Designing a nanobody against a YCII-related domain-containing protein

The target, a YCII-related domain-containing protein: MARYMLSVHSREGEVREPPTEEEMQRSHAQLGVIEREMAAEGAWVFSARLHEAGTATVVRMSGDEVLTTDGPFAESKDHLGGFYLIEAADLDAALGWAAKVTAAIGVPIEVRPLAGFADEPRA

The starting nanobody, numbered sequentially along its chain: EVKLVESGGGLVQPGGSLRLSCAASGSISGFLAIGWYRQTPGKQRDLVADISRDGYTYYGDSVKGRFTISRDNTKNTVYLQMNSLKPEDTAVYYCYGAASIRFDYWGQGTQVTVSS

All structures and outcomes here are predictions, and none has been checked by experiment.

What happens when the binder takes the mutation L32->F in CDR1? The step is computed to be favorable. Leucine rests against only the target's A48, whereas phenylalanine spans S47, A48 and R49. The broad ring probably covers this strand better, outweighing the loss of a backbone hydrogen bond from the binder's R102 to the target's R49. This design becomes the template, the best so far, on which the next mutation is made.

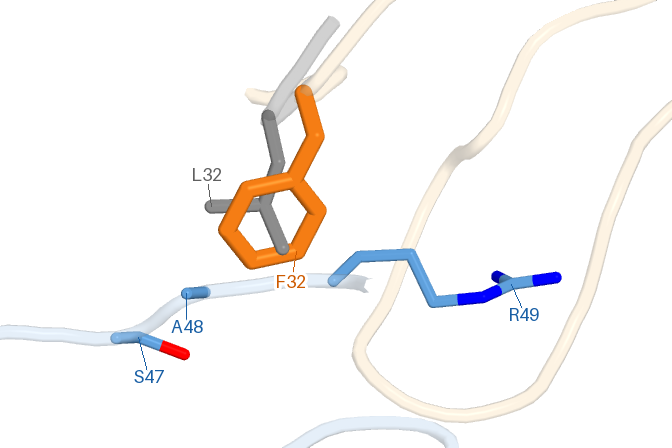
L32->F beside the target's S47, A48 and R49, with the old side chain gray, the new one orange and target residues blue. These views use one predicted model apiece and draw its polar contacts as dashes; the text follows the consensus of the predictions, so the two can differ.

How does A99->R, in CDR3, compare with the template? It is computed to be unfavorable. Alanine and arginine both only graze the target's H28, and the binder's F31 loses its contact with that histidine. The long, charged side chain seems to disturb its surroundings without finding a partner, and A99 stays.

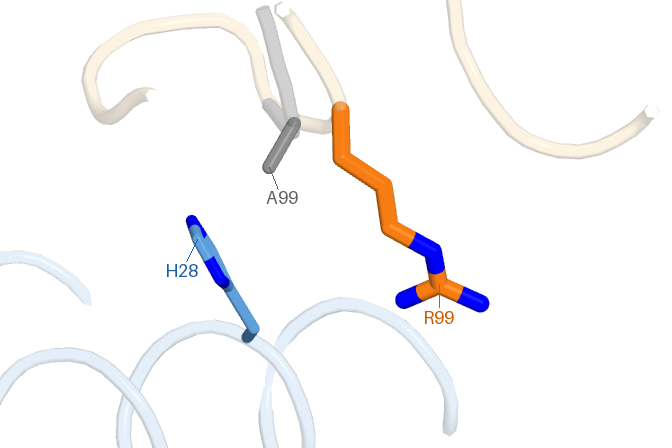
A99->R beside the target's H28.

What does Y105->H do at the end of CDR3? Its computed effect is neutral. Tyrosine lies along the target's helix at M24, Q25 and H28, while the smaller histidine keeps only M24. Elsewhere, the binder's R102 gains contact with the target's V8, and its D50 loses a hydrogen bond to the target's H51. These shifts may offset one another, and the template keeps Y105.

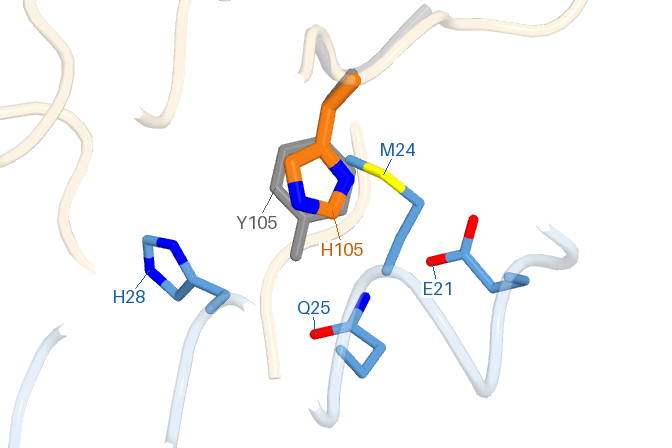
Y105->H with the target's E21, M24, Q25 and H28.

And D50->E, which lengthens an acidic side chain in CDR2? This too is computed to be neutral. Either acid hydrogen-bonds to the target's H51, so the extra length appears to add little. The binder's Y105 gains a hydrogen bond to the backbone of target M24, while its L47 loses contact with H51. D50 is retained.

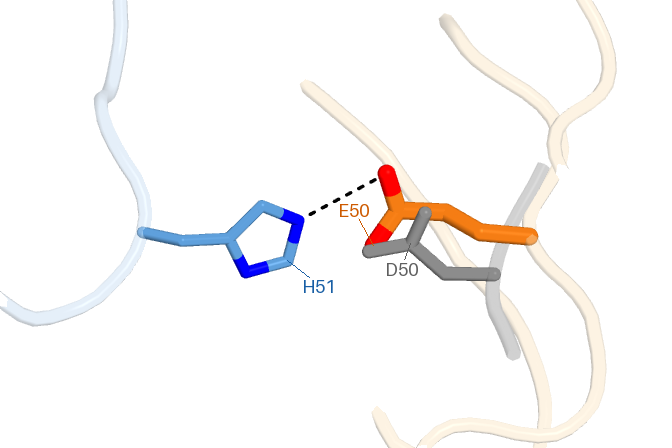
D50->E beside the target's H51.

What follows from R102->Y in CDR3? The mutation is computed to be favorable. Arginine touches the target's V107 and hydrogen-bonds to the backbone of its I105, but sits near the like charge of its R16. Tyrosine removes that repulsion and settles against V8, I105 and V107, a hydrophobic patch likely to suit a ring better. The binder's Y37 also gains a hydrogen bond to target E52, and A99 replaces F31 against target H28, adding a backbone hydrogen bond. Y102 joins the template.

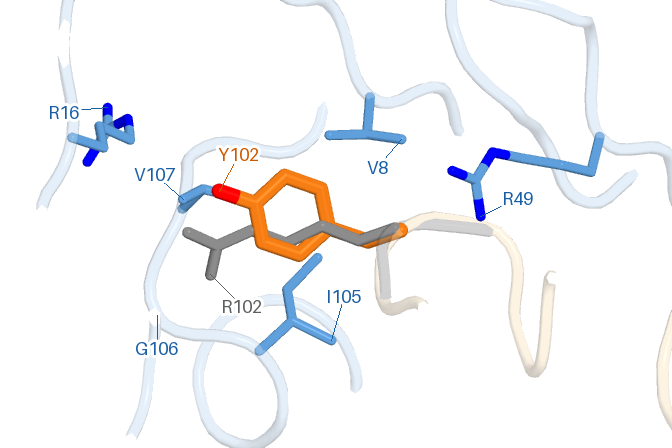
R102->Y among the target's V8, R16, R49, I105, G106 and V107.

How does A99->R fare on this updated template? Again it is computed to be unfavorable. Arginine keeps the contact with the target's H28 and hydrogen-bonds to it, in place of alanine's backbone bond, but the binder's Y37 loses its bond to target E52. Both attempts suggest that a small residue fits more easily here, and alanine remains.

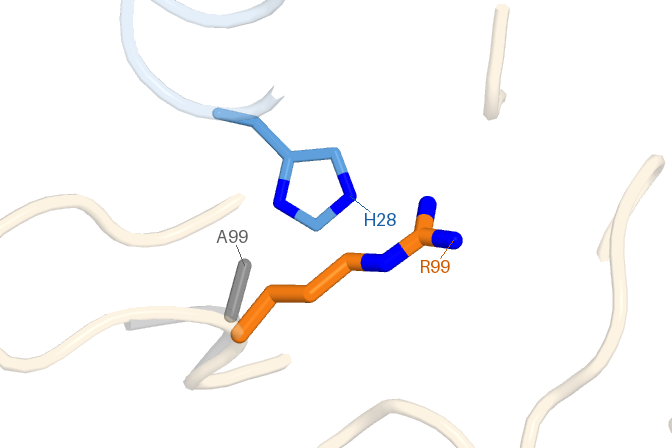
A99->R and the target's H28, in the design carrying Y102.

What comes of I101->V in CDR3? The computed outcome is essentially unchanged. Isoleucine touches the target's V8, G82, F83 and Y84, and the shorter valine gives up only V8. That contact seems dispensable as long as a nonpolar side chain covers the rest. The template keeps I101.

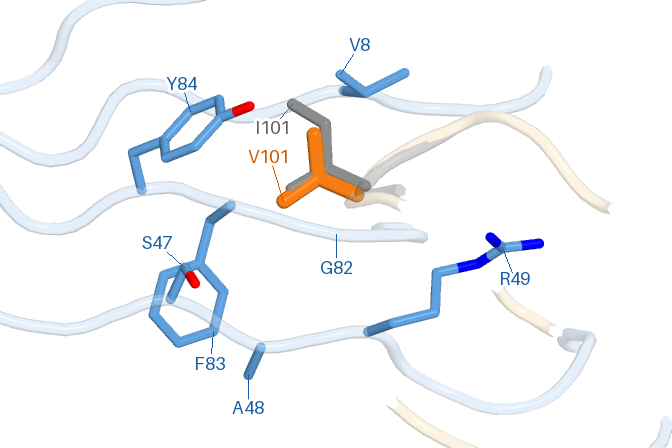
I101->V with the target's V8, S47 to R49 and G82 to Y84.

Where does Y102->W leave the design? It is computed to be neutral. Tryptophan keeps tyrosine's contacts with the target's V8, I105 and V107, extends to H9 and S10, and makes a backbone hydrogen bond to R49. The contacts do not explain why this brings no gain, though tyrosine may already cover what matters. Y102 stays.

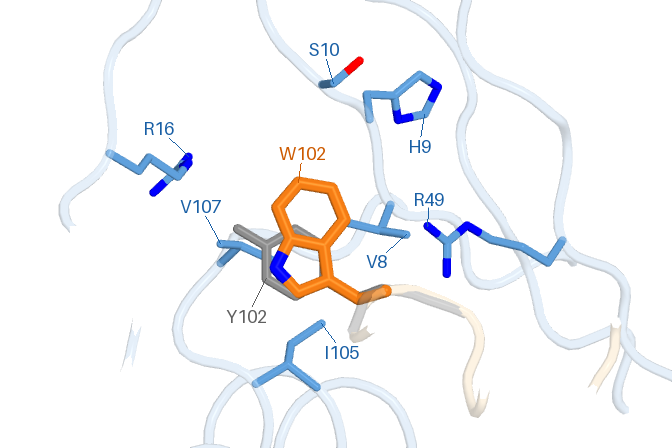
Y102->W with the target's V8, H9, S10, R16, R49, I105 and V107.

What is the effect of I101->N? This step is computed to be strongly unfavorable. Asparagine still reaches the target's G82 and Y84, but loses V8 and F83. Since valine also loses V8 without penalty, the likelier causes are the missing F83 contact and a polar amide placed on a nonpolar surface with no hydrogen bond to compensate. Isoleucine is kept.

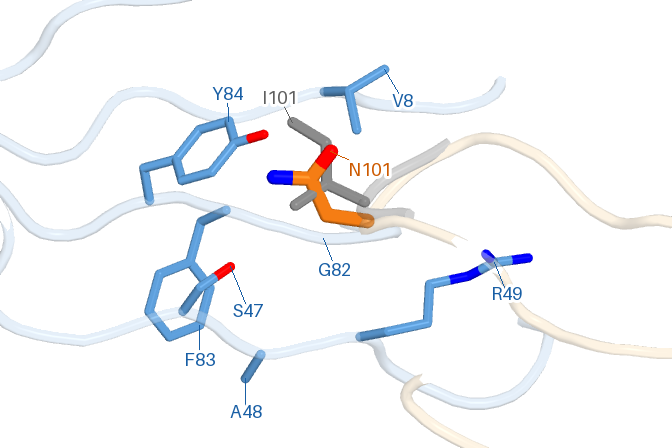
I101->N with the target's V8, S47 to R49 and G82 to Y84.

Back in CDR1, what does F32->I do? It is computed to be highly unfavorable. Of the target's S47, A48 and R49, which phenylalanine covers, isoleucine touches only R49, and the binder's D50 no longer lies against target H51. Together with the original leucine, this suggests that hydrophobicity is not enough without the ring's reach and shape. F32 remains.

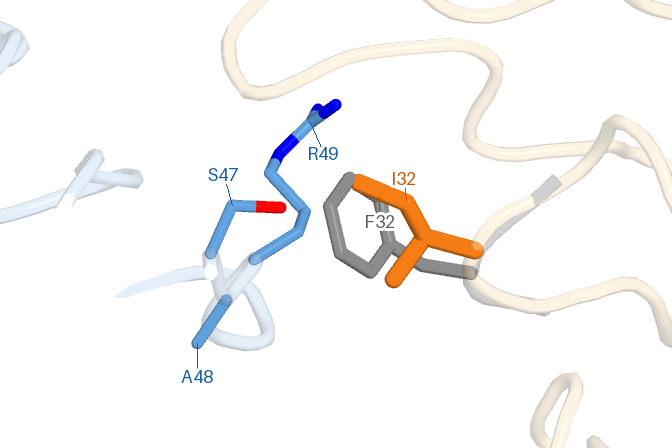
F32->I beside the target's S47, A48 and R49.

How does the design respond to S100->K in CDR3? The response is computed to be unfavorable. Lysine preserves serine's backbone hydrogen bond to the target's R49, touches H28 and L31, and forms a salt bridge with E35. However, the binder's Y37 loses its bond to target E52, and its D50 and Y58 lose packing against target H51. Fitting in the long side chain may shift the binder at a cost the salt bridge cannot repay, and S100 stays.

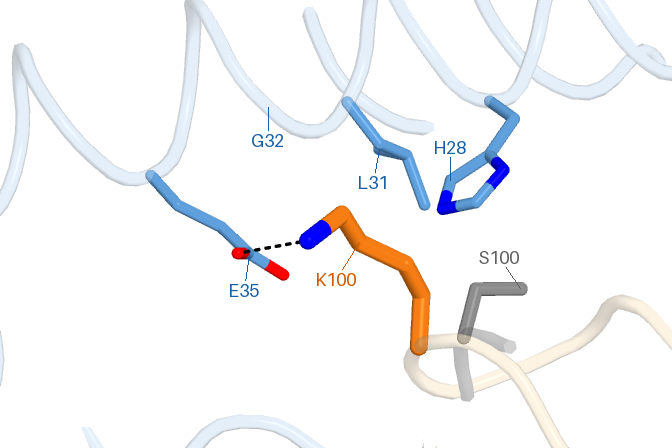
S100->K with the target's H28, L31, G32 and E35.

What about A98->D, also in CDR3? This mutation is computed to be unfavorable. Like alanine, aspartate sits against the target's R49, but it forms no salt bridge despite the opposite charge. The binder's D50 and Y58 again lose packing against target H51. The acid probably gives up water without gaining a well-placed partner, and the template keeps A98.

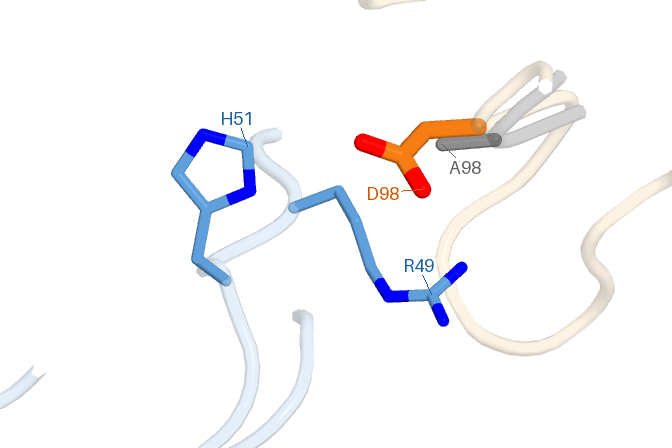
A98->D with the target's R49 and H51.

What does F32->K bring? The step is computed to be strongly unfavorable. Lysine touches the target's S47 and A48 and hydrogen-bonds to S47, but lacks phenylalanine's contact with R49. The binder's Y96 gains contact with target H51, while its D50 and Y58 lose packing there and its Y37 loses the bond to target E52. A flexible, positive chain near an arginine is probably a poor substitute for the ring, so F32 is retained.

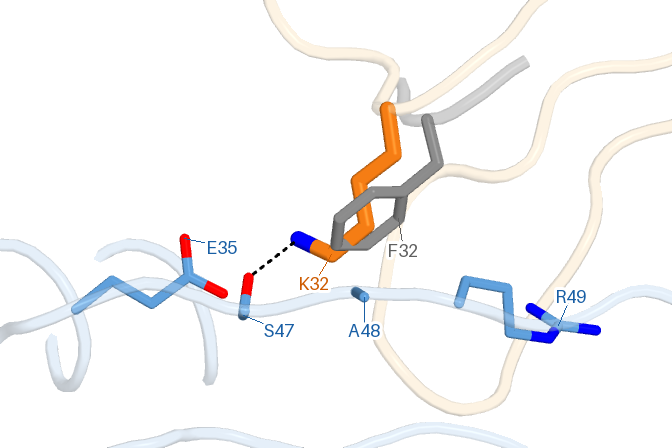
F32->K with the target's E35, S47, A48 and R49.

How does F103->L in CDR3 turn out? It is computed to be favorable. Leucine keeps phenylalanine's contacts with the target's M24, S27 and I105 and its backbone hydrogen bond to R49, and also reaches H28 and L31. The smaller, branched side chain seems to nestle better against the helix, even though the binder's A99 loses its backbone bond to H28 and its I101 loses target V8. L103 enters the template.

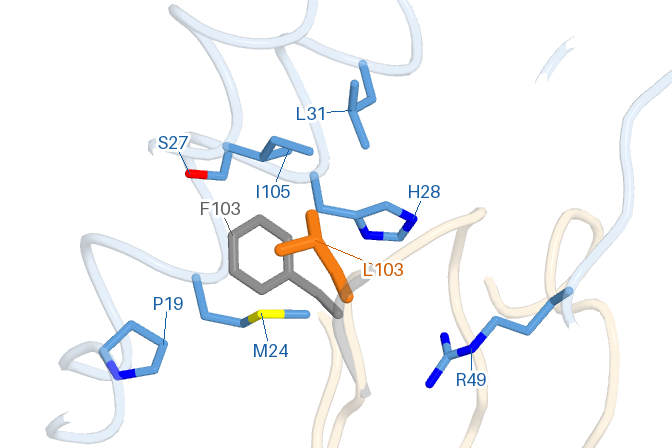
F103->L among the target's P19, M24, S27, H28, L31, R49 and I105.

What results from Y105->R in the binder? The change is computed to be unfavorable. Tyrosine now lies against the target's M24, Q25 and H28 and hydrogen-bonds to the latter two. Arginine keeps only M24 and forms a salt bridge with E21. The binder's V2 also loses a backbone bond to Q25, and its A99 loses contact with H28. Histidine was tolerated earlier with similarly reduced packing, so the lost hydrogen bonds and neighboring contacts may be what counts. Y105 stays.

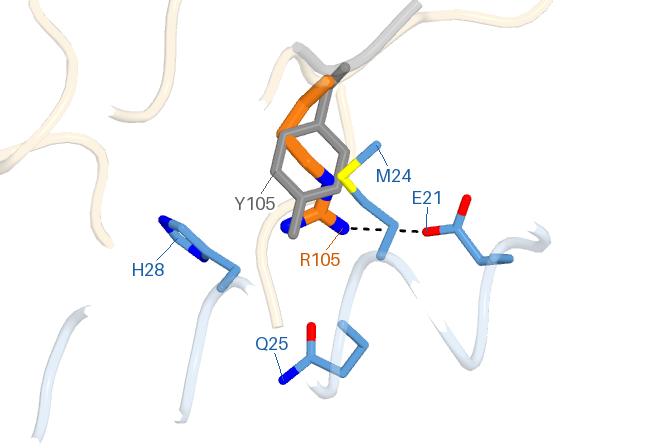
Y105->R with the target's E21, M24, Q25 and H28.

What does Y58->F do in CDR2? It is computed to be neutral. Both rings lie against the target's H51, and phenylalanine also touches T55. The hydroxyl appears to matter little, and the template keeps Y58.

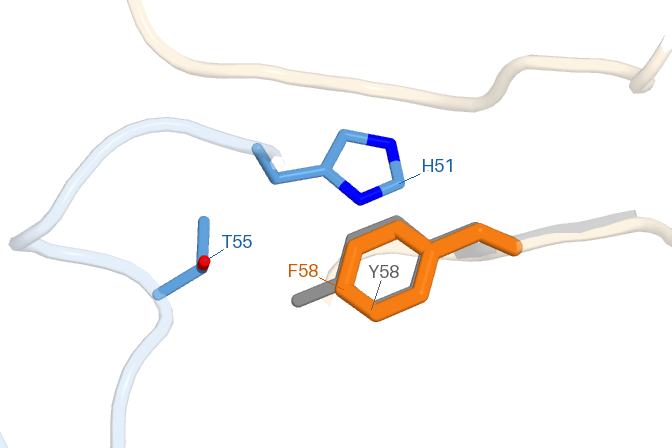
Y58->F with the target's H51 and T55.

The best design carries L32->F, R102->Y and F103->L, and its confidently predicted interface is computed to be far more favorable than that of the start: EVKLVESGGGLVQPGGSLRLSCAASGSISGFFAIGWYRQTPGKQRDLVADISRDGYTYYGDSVKGRFTISRDNTKNTVYLQMNSLKPEDTAVYYCYGAASIYLDYWGQGTQVTVSS

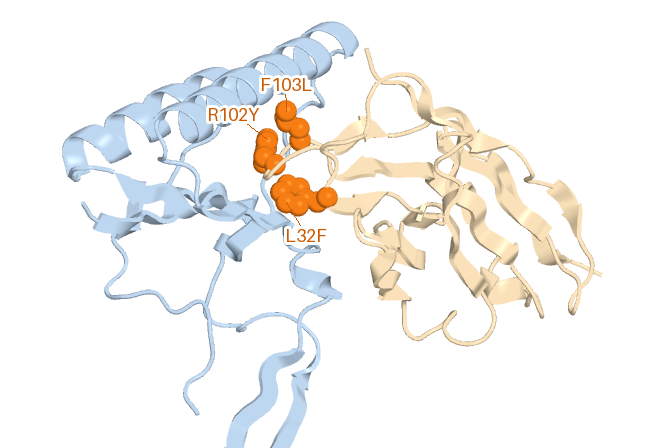
The final complex, with the target pale blue, the binder pale orange and the side chains that differ from the start as orange spheres.

What, then, does this target want from a binder? The predictions favor well-fitted, largely nonpolar side chains at the center of the interface. Binder position 32 does best with phenylalanine across the target's S47 to R49. Position 101 suits isoleucine or valine against G82 to Y84, position 102 tyrosine or tryptophan against V8, I105 and V107, and position 103 leucine between the M24 to L31 helix and I105.

Around this core, the favored design holds the target's R49 through backbone hydrogen bonds from binder positions 100, 102 and 103 and a salt bridge from D104. It meets the target's H51 with either acid at 50 and an aromatic ring at 58, and lays Y105 along the helix. The predictions favor keeping positions 98 to 100 small. They argue against aliphatic or charged residues at 32, a polar amide at 101, arginine at 102 or 105, and added charges at 98 to 100, even where a new salt bridge forms.